# Mutating a minibinder against a DUF3887 domain-containing protein

## The starting design

The starting design was a 69-residue minibinder, modelled with its second strand laid along a strand of the target, a DUF3887 domain-containing protein from Actinomycetes.

Target sequence: MNCLACGTPLPDRAGPGRKQQYCDSTCRSAARRQRQSVNSSLTSPSPAGTLGAVKAAHHQVLASQELLRDAVDRARAEGRTWQEIGEVLGTSRQAAFQRFGRPVDPVTGRPDVGLAGASDLALVLLGECVAGRFDRMRDGFDRTMRRELGAEQLATVWARVVGSVGRFERFGEPVQHLAGDITVVDVLLEFEAGQVTATVSFDRGGKVAGLFYRPA

Starting binder sequence: MTKEEIKKNIEALKKMKKAIEEGDYNYEVEMIDIEVDEDGNIVLALIFGKAPAPKEEVEKMIEALEKLL

All structures and effects on binding described here came from prediction, and none was measured in a laboratory.

Backbone hydrogen bonds joined binder L46, F48 and K50 to target Y213, L211 and A209, respectively. On the target's helical side, binder L44, L46 and F48 met a surface that included M145, L149, V157 and V161, while binder D33 and E35 formed salt bridges with target R160. Binder I47, A51, A53 and M61 gathered around target F212, and binder Y25 reached target A179.

In each round, a script mutated the best design so far, called the incumbent, and the variant was carried forward only if it outperformed that design. All mutations were in the binder.

## Round 1: L44→D

Loop residue L44 rested against target R160 and V161. With aspartate in its place, the predicted affinity fell steeply. The variant could not be placed reliably on the target, so its contacts were unknown. Although a carboxylate might seem a natural partner for R160, the mutation probably removed useful nonpolar cover from V161 and the arginine's aliphatic stem.

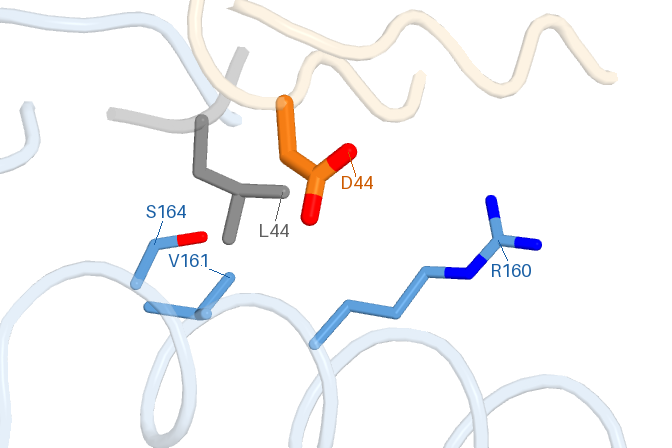
L44→D beside target R160, V161 and S164, with the old side chain gray, the new one orange and target residues blue. Dashes in these pictures mark polar contacts in a single prediction; the text counts only contacts that most of the models share.

## Round 2: L46→E

L46, in the second strand, touched target V157 and shared backbone hydrogen bonding with target Y213. After the mutation to glutamate, the binder showed a loss in predicted affinity relative to the incumbent. E46 kept both interactions, leaned against Y213 and added a salt bridge with target R160. That bridge apparently did not repay the cost of placing a charge against the nonpolar V157.

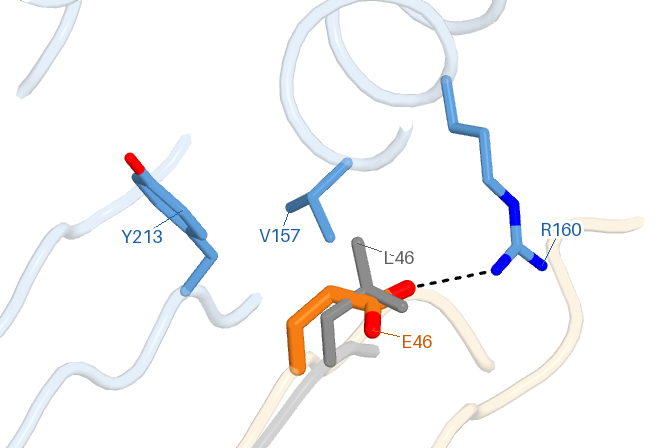
L46→E with target V157, R160 and Y213.

## Round 3: Y25→R

Loop residue Y25 lay against target A179. Once arginine was in the sequence, the computed affinity was much lower. R25 still touched A179, hydrogen-bonded to its backbone and formed a salt bridge with the target's E66, but the binder sat differently on the target. The new polar contacts may have come at the expense of a better overall fit.

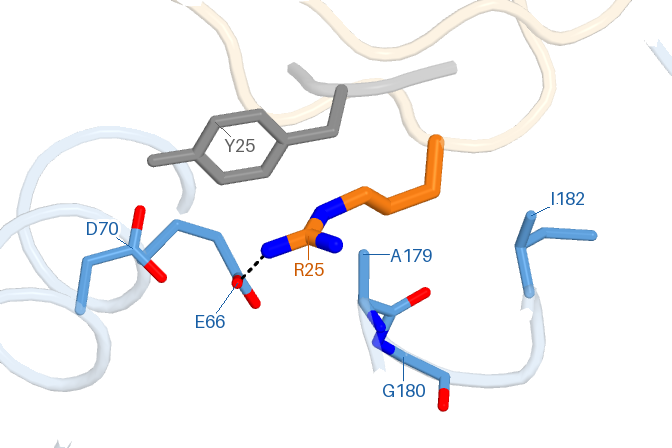
L-shaped arrangements aside, this view shows Y25→R with target E66, D70, A179, G180 and I182.

## Round 4: L46→K

This round placed lysine at the strand position where leucine met target V157 and paired with Y213. The modelled effect was weaker engagement than the incumbent's. K46 preserved the V157 contact and the backbone pairing but brought its positive charge near target R160. Repulsion may have contributed, although the loss with glutamate suggested that the site disfavored charge of either sign.

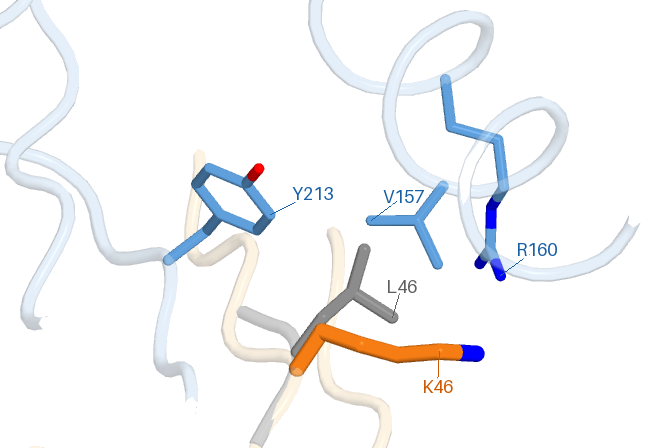
L46→K with target V157, R160 and Y213.

## Round 5: L46→I

The same leucine, adjoining target V157 and Y213, was next exchanged for isoleucine. The mutation appeared to improve predicted binding, and the variant became the incumbent. I46 made the same contacts as leucine, while binder F48 gained contact with target L211. Isoleucine is nonpolar and branched at its β-carbon, a shape that favors strands, so it may have steadied the paired backbone without introducing a charge beside V157.

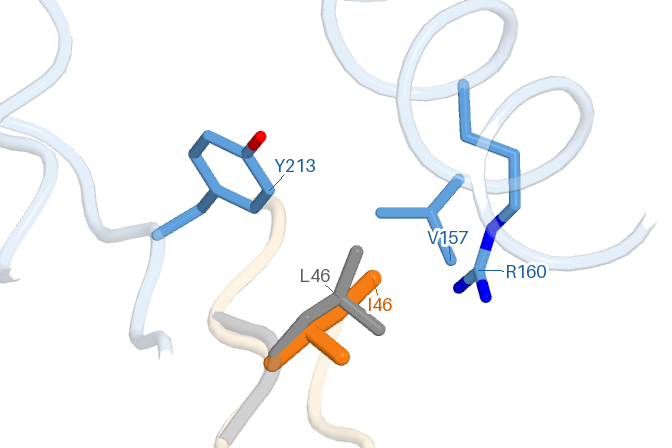
L46→I with target V157, R160 and Y213.

## Round 6: I46→V, I47→R and F48→M

Three consecutive strand residues changed together. I46 had touched target V157, I47 had touched F212, and F48 had lain among M145, L149, V157 and L211. Against the target, the triple mutant was predicted to perform better than the incumbent, which it replaced.

V46 and R47 kept their predecessors' partners, and the backbone pairing survived. M48 gave up M145 but reached Y213 while retaining L149, V157 and L211. Elsewhere, binder M16 gained contact with target F212, Y25 with I182, and A51 with L211. Binder E28 no longer sat near the similarly charged target D142, although contacts of binder I42 with target P215 and of K50 with A209 loosened. Flexible methionine may have fitted the nonpolar hollow more closely than a rigid ring, but no single mutation could be credited.

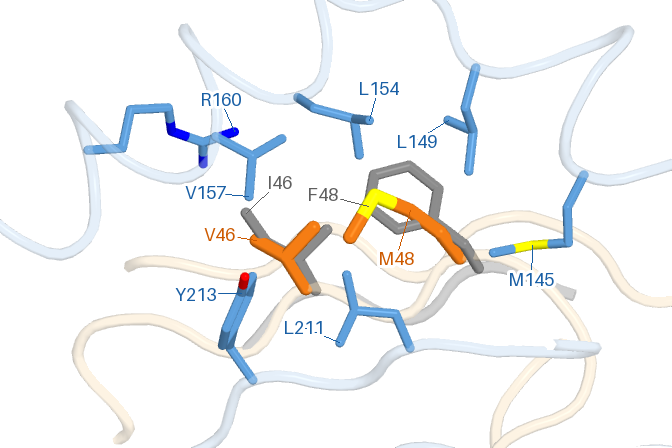
F48→M and I46→V among target M145, L149, L154, V157, R160, L211 and Y213.

## Round 7: I42→F, A45→T and K50→H

Loop residue I42 only grazed target P215, and strand residue A45 lay lightly along F212 to P215. In the loop beyond the strand, K50 made backbone hydrogen bonds with target S201 and A209. With all three mutations, the predicted affinity dropped sharply, and no trustworthy bound arrangement emerged. The larger residues at 42 and 45 might have crowded the target strand, but their effects could not be separated from that of H50.

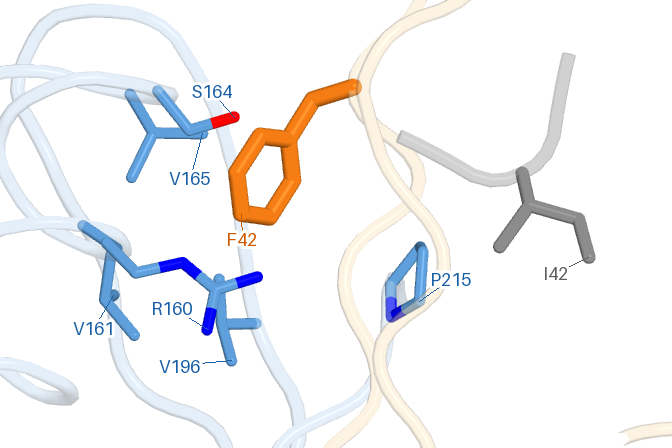
I42→F, overlaid on the earlier design's pose, near target R160, V161, S164 and P215.

## Round 8: M48→K

Strand residue M48 nestled among target L149, V157, L211 and Y213. After its replacement by lysine, the binder showed a large loss in computed affinity. K48 kept the backbone pairing with L211, but its side chain now met target M145 and E148, forming a salt bridge with the latter. The binder moved, losing the contacts of Y25 with target I182, E35 with R160, and L44 with V161. Lysine resembles methionine in length and flexibility, so its charge was the likely reason it left the nonpolar site.

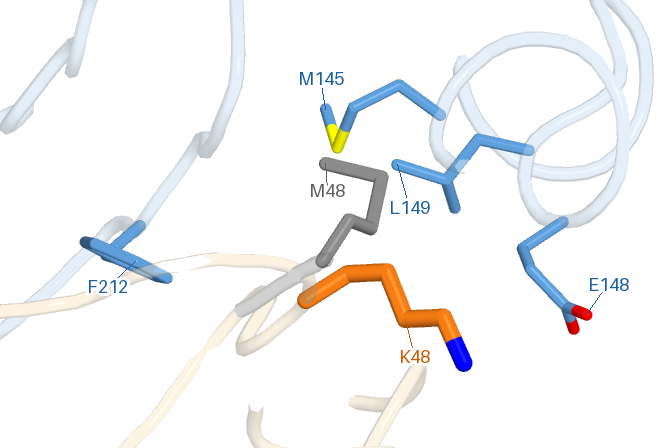
M48→K with target M145, E148, L149 and F212, the old binder overlaid on the new pose.

## Round 9: L44→M, G49→H and A53→Y

Among these loop residues, L44 covered target R160 and V161, G49 brushed M145, A209 and G210, and A53 adjoined F212 and R214. Once the three mutations were present, the predicted affinity was far lower. The complex could not be modelled with confidence. Substituting rings for glycine and alanine may have demanded more room than the interface offered, and the round gave no separate verdict on methionine at 44.

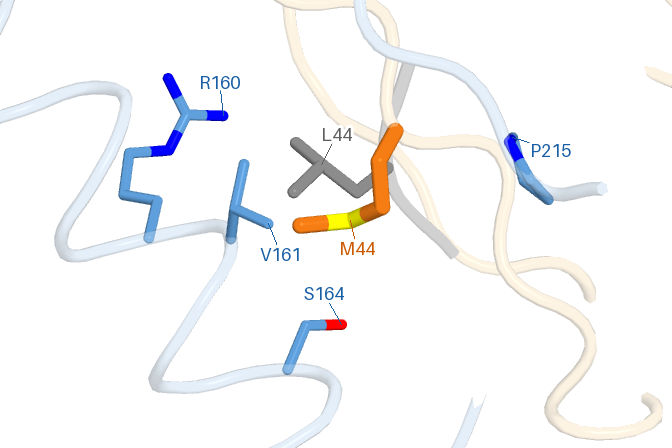
L44→M, overlaid on the earlier design's pose, with target R160, V161, S164 and P215.

## Round 10: A45→V

A45, which skimmed the target strand from F212 to P215, was changed alone to valine. The modelled effect on engagement was a large reduction. V45 pressed against target F212, and binder E57 drew closer to target R214, but Y25 lost G180 and I182, and M48 lost V157. Despite valine's liking for strands, its extra bulk here probably nudged the binder away from contacts elsewhere.

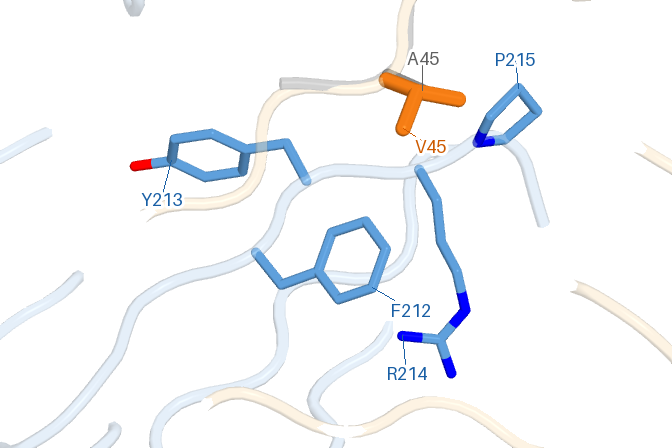
A45→V with target F212, Y213, R214 and P215, the old binder overlaid on the new pose.

## Round 11: Y25→L, R47→V and E57→K

Y25 spanned target A179, G180 and I182, R47 lay against F212, and E57, in the second helix, formed a salt bridge with R214. Together, the mutations appeared to impair predicted binding severely. L25 retained A179 and I182 but not G180, and V47 still touched F212. K57 lacked the salt bridge and instead hydrogen-bonded to the backbone of target A216. The charge reversal and the smaller residue at 25 were both plausible causes, though neither was isolated.

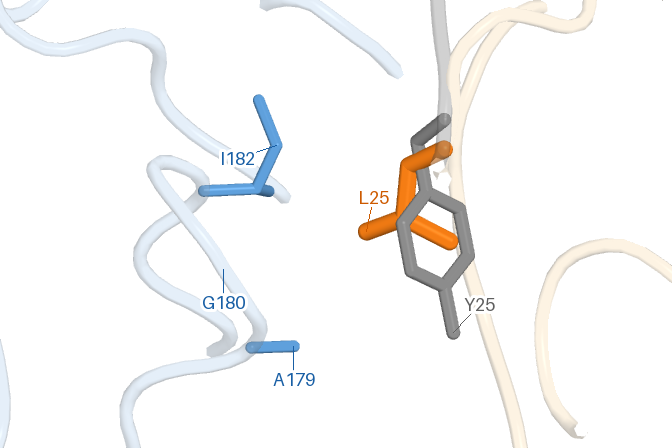
Y25→L with target A179, G180 and I182.

## Round 12: M16→A, V43→N and M61→W

M16, in the first helix, and M61, in the second, both touched target F212, with M61 also meeting R214. Loop residue V43 had only marginal contact with S164 and P215. Against the target, this variant was predicted to perform far worse than the incumbent, and its placement remained uncertain. Shrinking one methionine and enlarging the other might have spoiled the seat for F212 or the binder's own core, but N43 could also have contributed.

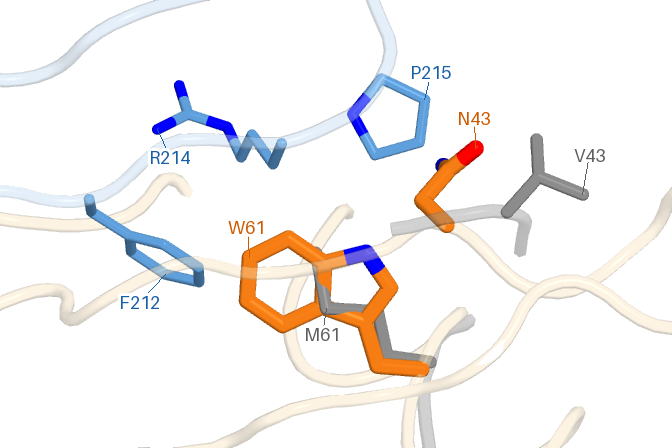
M61→W and V43→N, overlaid on the earlier design's pose, with target F212, R214 and P215.

## Round 13: E35→R

Loop residue E35 formed a salt bridge with target R160. With arginine there, the computed affinity fell a long way. R35 put a positive charge beside R160, and contacts were lost between binder L44 and R160, binder Y25 and target I182, and binder M61 and target F212. Turning attraction into repulsion probably unsettled the interface well beyond the mutated site.

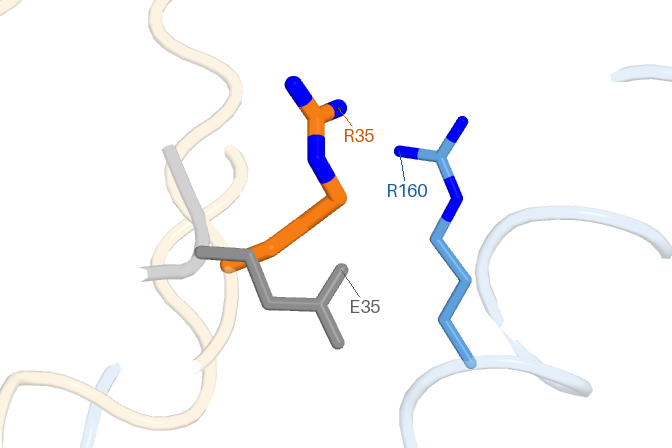
E35→R beside target R160.

## Round 14: D33→E, R47→F and K50→R

D33, in the first strand, made a salt bridge with target R160, R47 adjoined F212, and K50 bonded through its backbone to S201 and A209. After these mutations, the binder showed a large loss in predicted affinity. E33 kept the salt bridge, and R50 kept the hydrogen bonds while reaching target I182, but F47 only skimmed L211 and F212. Binder I42 regained target P215, whereas Y25 lost I182 and M48 lost V157 and Y213. Looser packing may have mattered, but the contacts did not identify the mutation responsible.

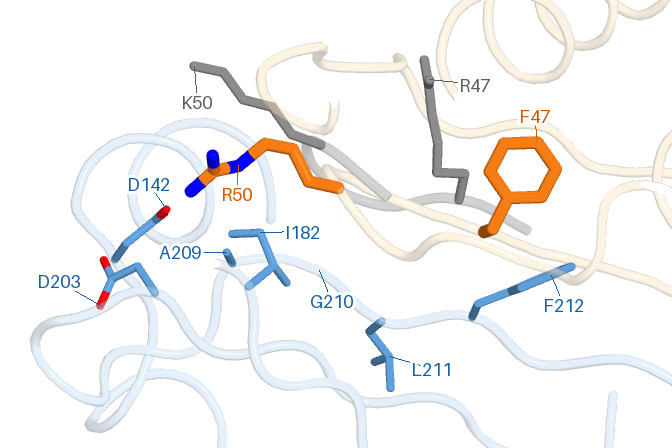
K50→R and R47→F with target I182, A209, G210, L211 and F212.

## Round 15: L44→P

Proline replaced the loop leucine that lay over target R160 and V161. Once it was in the sequence, the expected affinity was much lower. P44 abandoned both partners and only brushed target P215. Binder K50 regained closer contact with target A209, but Y25 lost G180 and I182, and A53 lost R214. Like aspartate, proline probably lacked leucine's nonpolar reach, and its ring may also have constrained the loop.

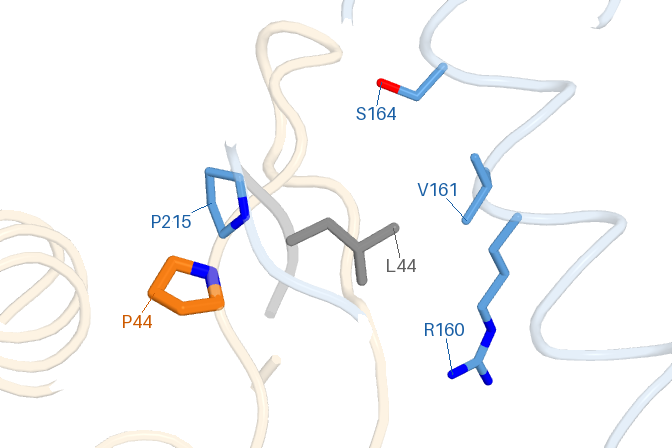
L44→P with target R160, V161, S164 and P215.

## The final design

The best design overall came from round 6 and differed from the start by L46→V, I47→R and F48→M. It was predicted to bind far better than the starting design, and its interface was modelled with confidence.

Final binder sequence: MTKEEIKKNIEALKKMKKAIEEGDYNYEVEMIDIEVDEDGNIVLAVRMGKAPAPKEEVEKMIEALEKLL

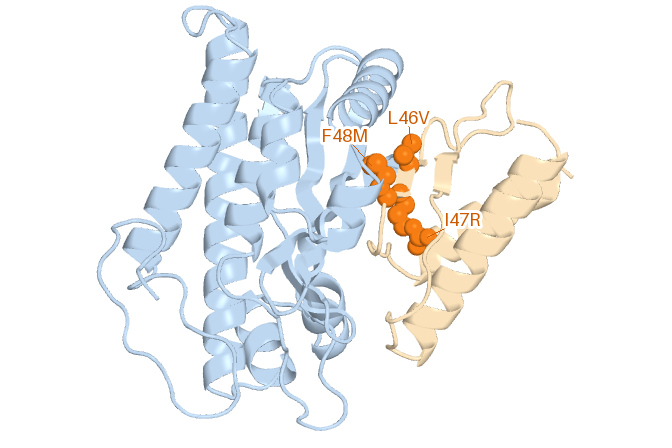
The whole final complex, with the target pale blue, the binder pale orange and side chains that differ from the start shown as orange spheres.

## What the predictions favored

The predictions favored a binder whose positions 46, 48 and 50 paired through the backbone with target Y213, L211 and A209. Along this stretch, the preferred side chains were leucine at 44 over R160 and V161, a small alanine at 45, and a nonpolar, β-branched residue at 46 against V157. At 48, the best design placed methionine among L149, V157, L211 and Y213, although this choice, like arginine at 47, was tested only in combination.

Around the strand, the favored arrangement held tyrosine at 25 against target A179 to I182, and acidic residues at 33 and 35 beside R160. Binder M16, R47, A51, A53 and M61 enclosed target F212, and E57 paired with R214, though their individual contributions were not established.

The predictions argued against charge at 46, lysine at 48, aspartate or proline at 44, added bulk at 45, and arginine at 25 or 35. New salt bridges at 25, 46 and 48 each accompanied weaker predicted binding, which suggested that preserving nonpolar fit mattered more on this target than adding charged pairs.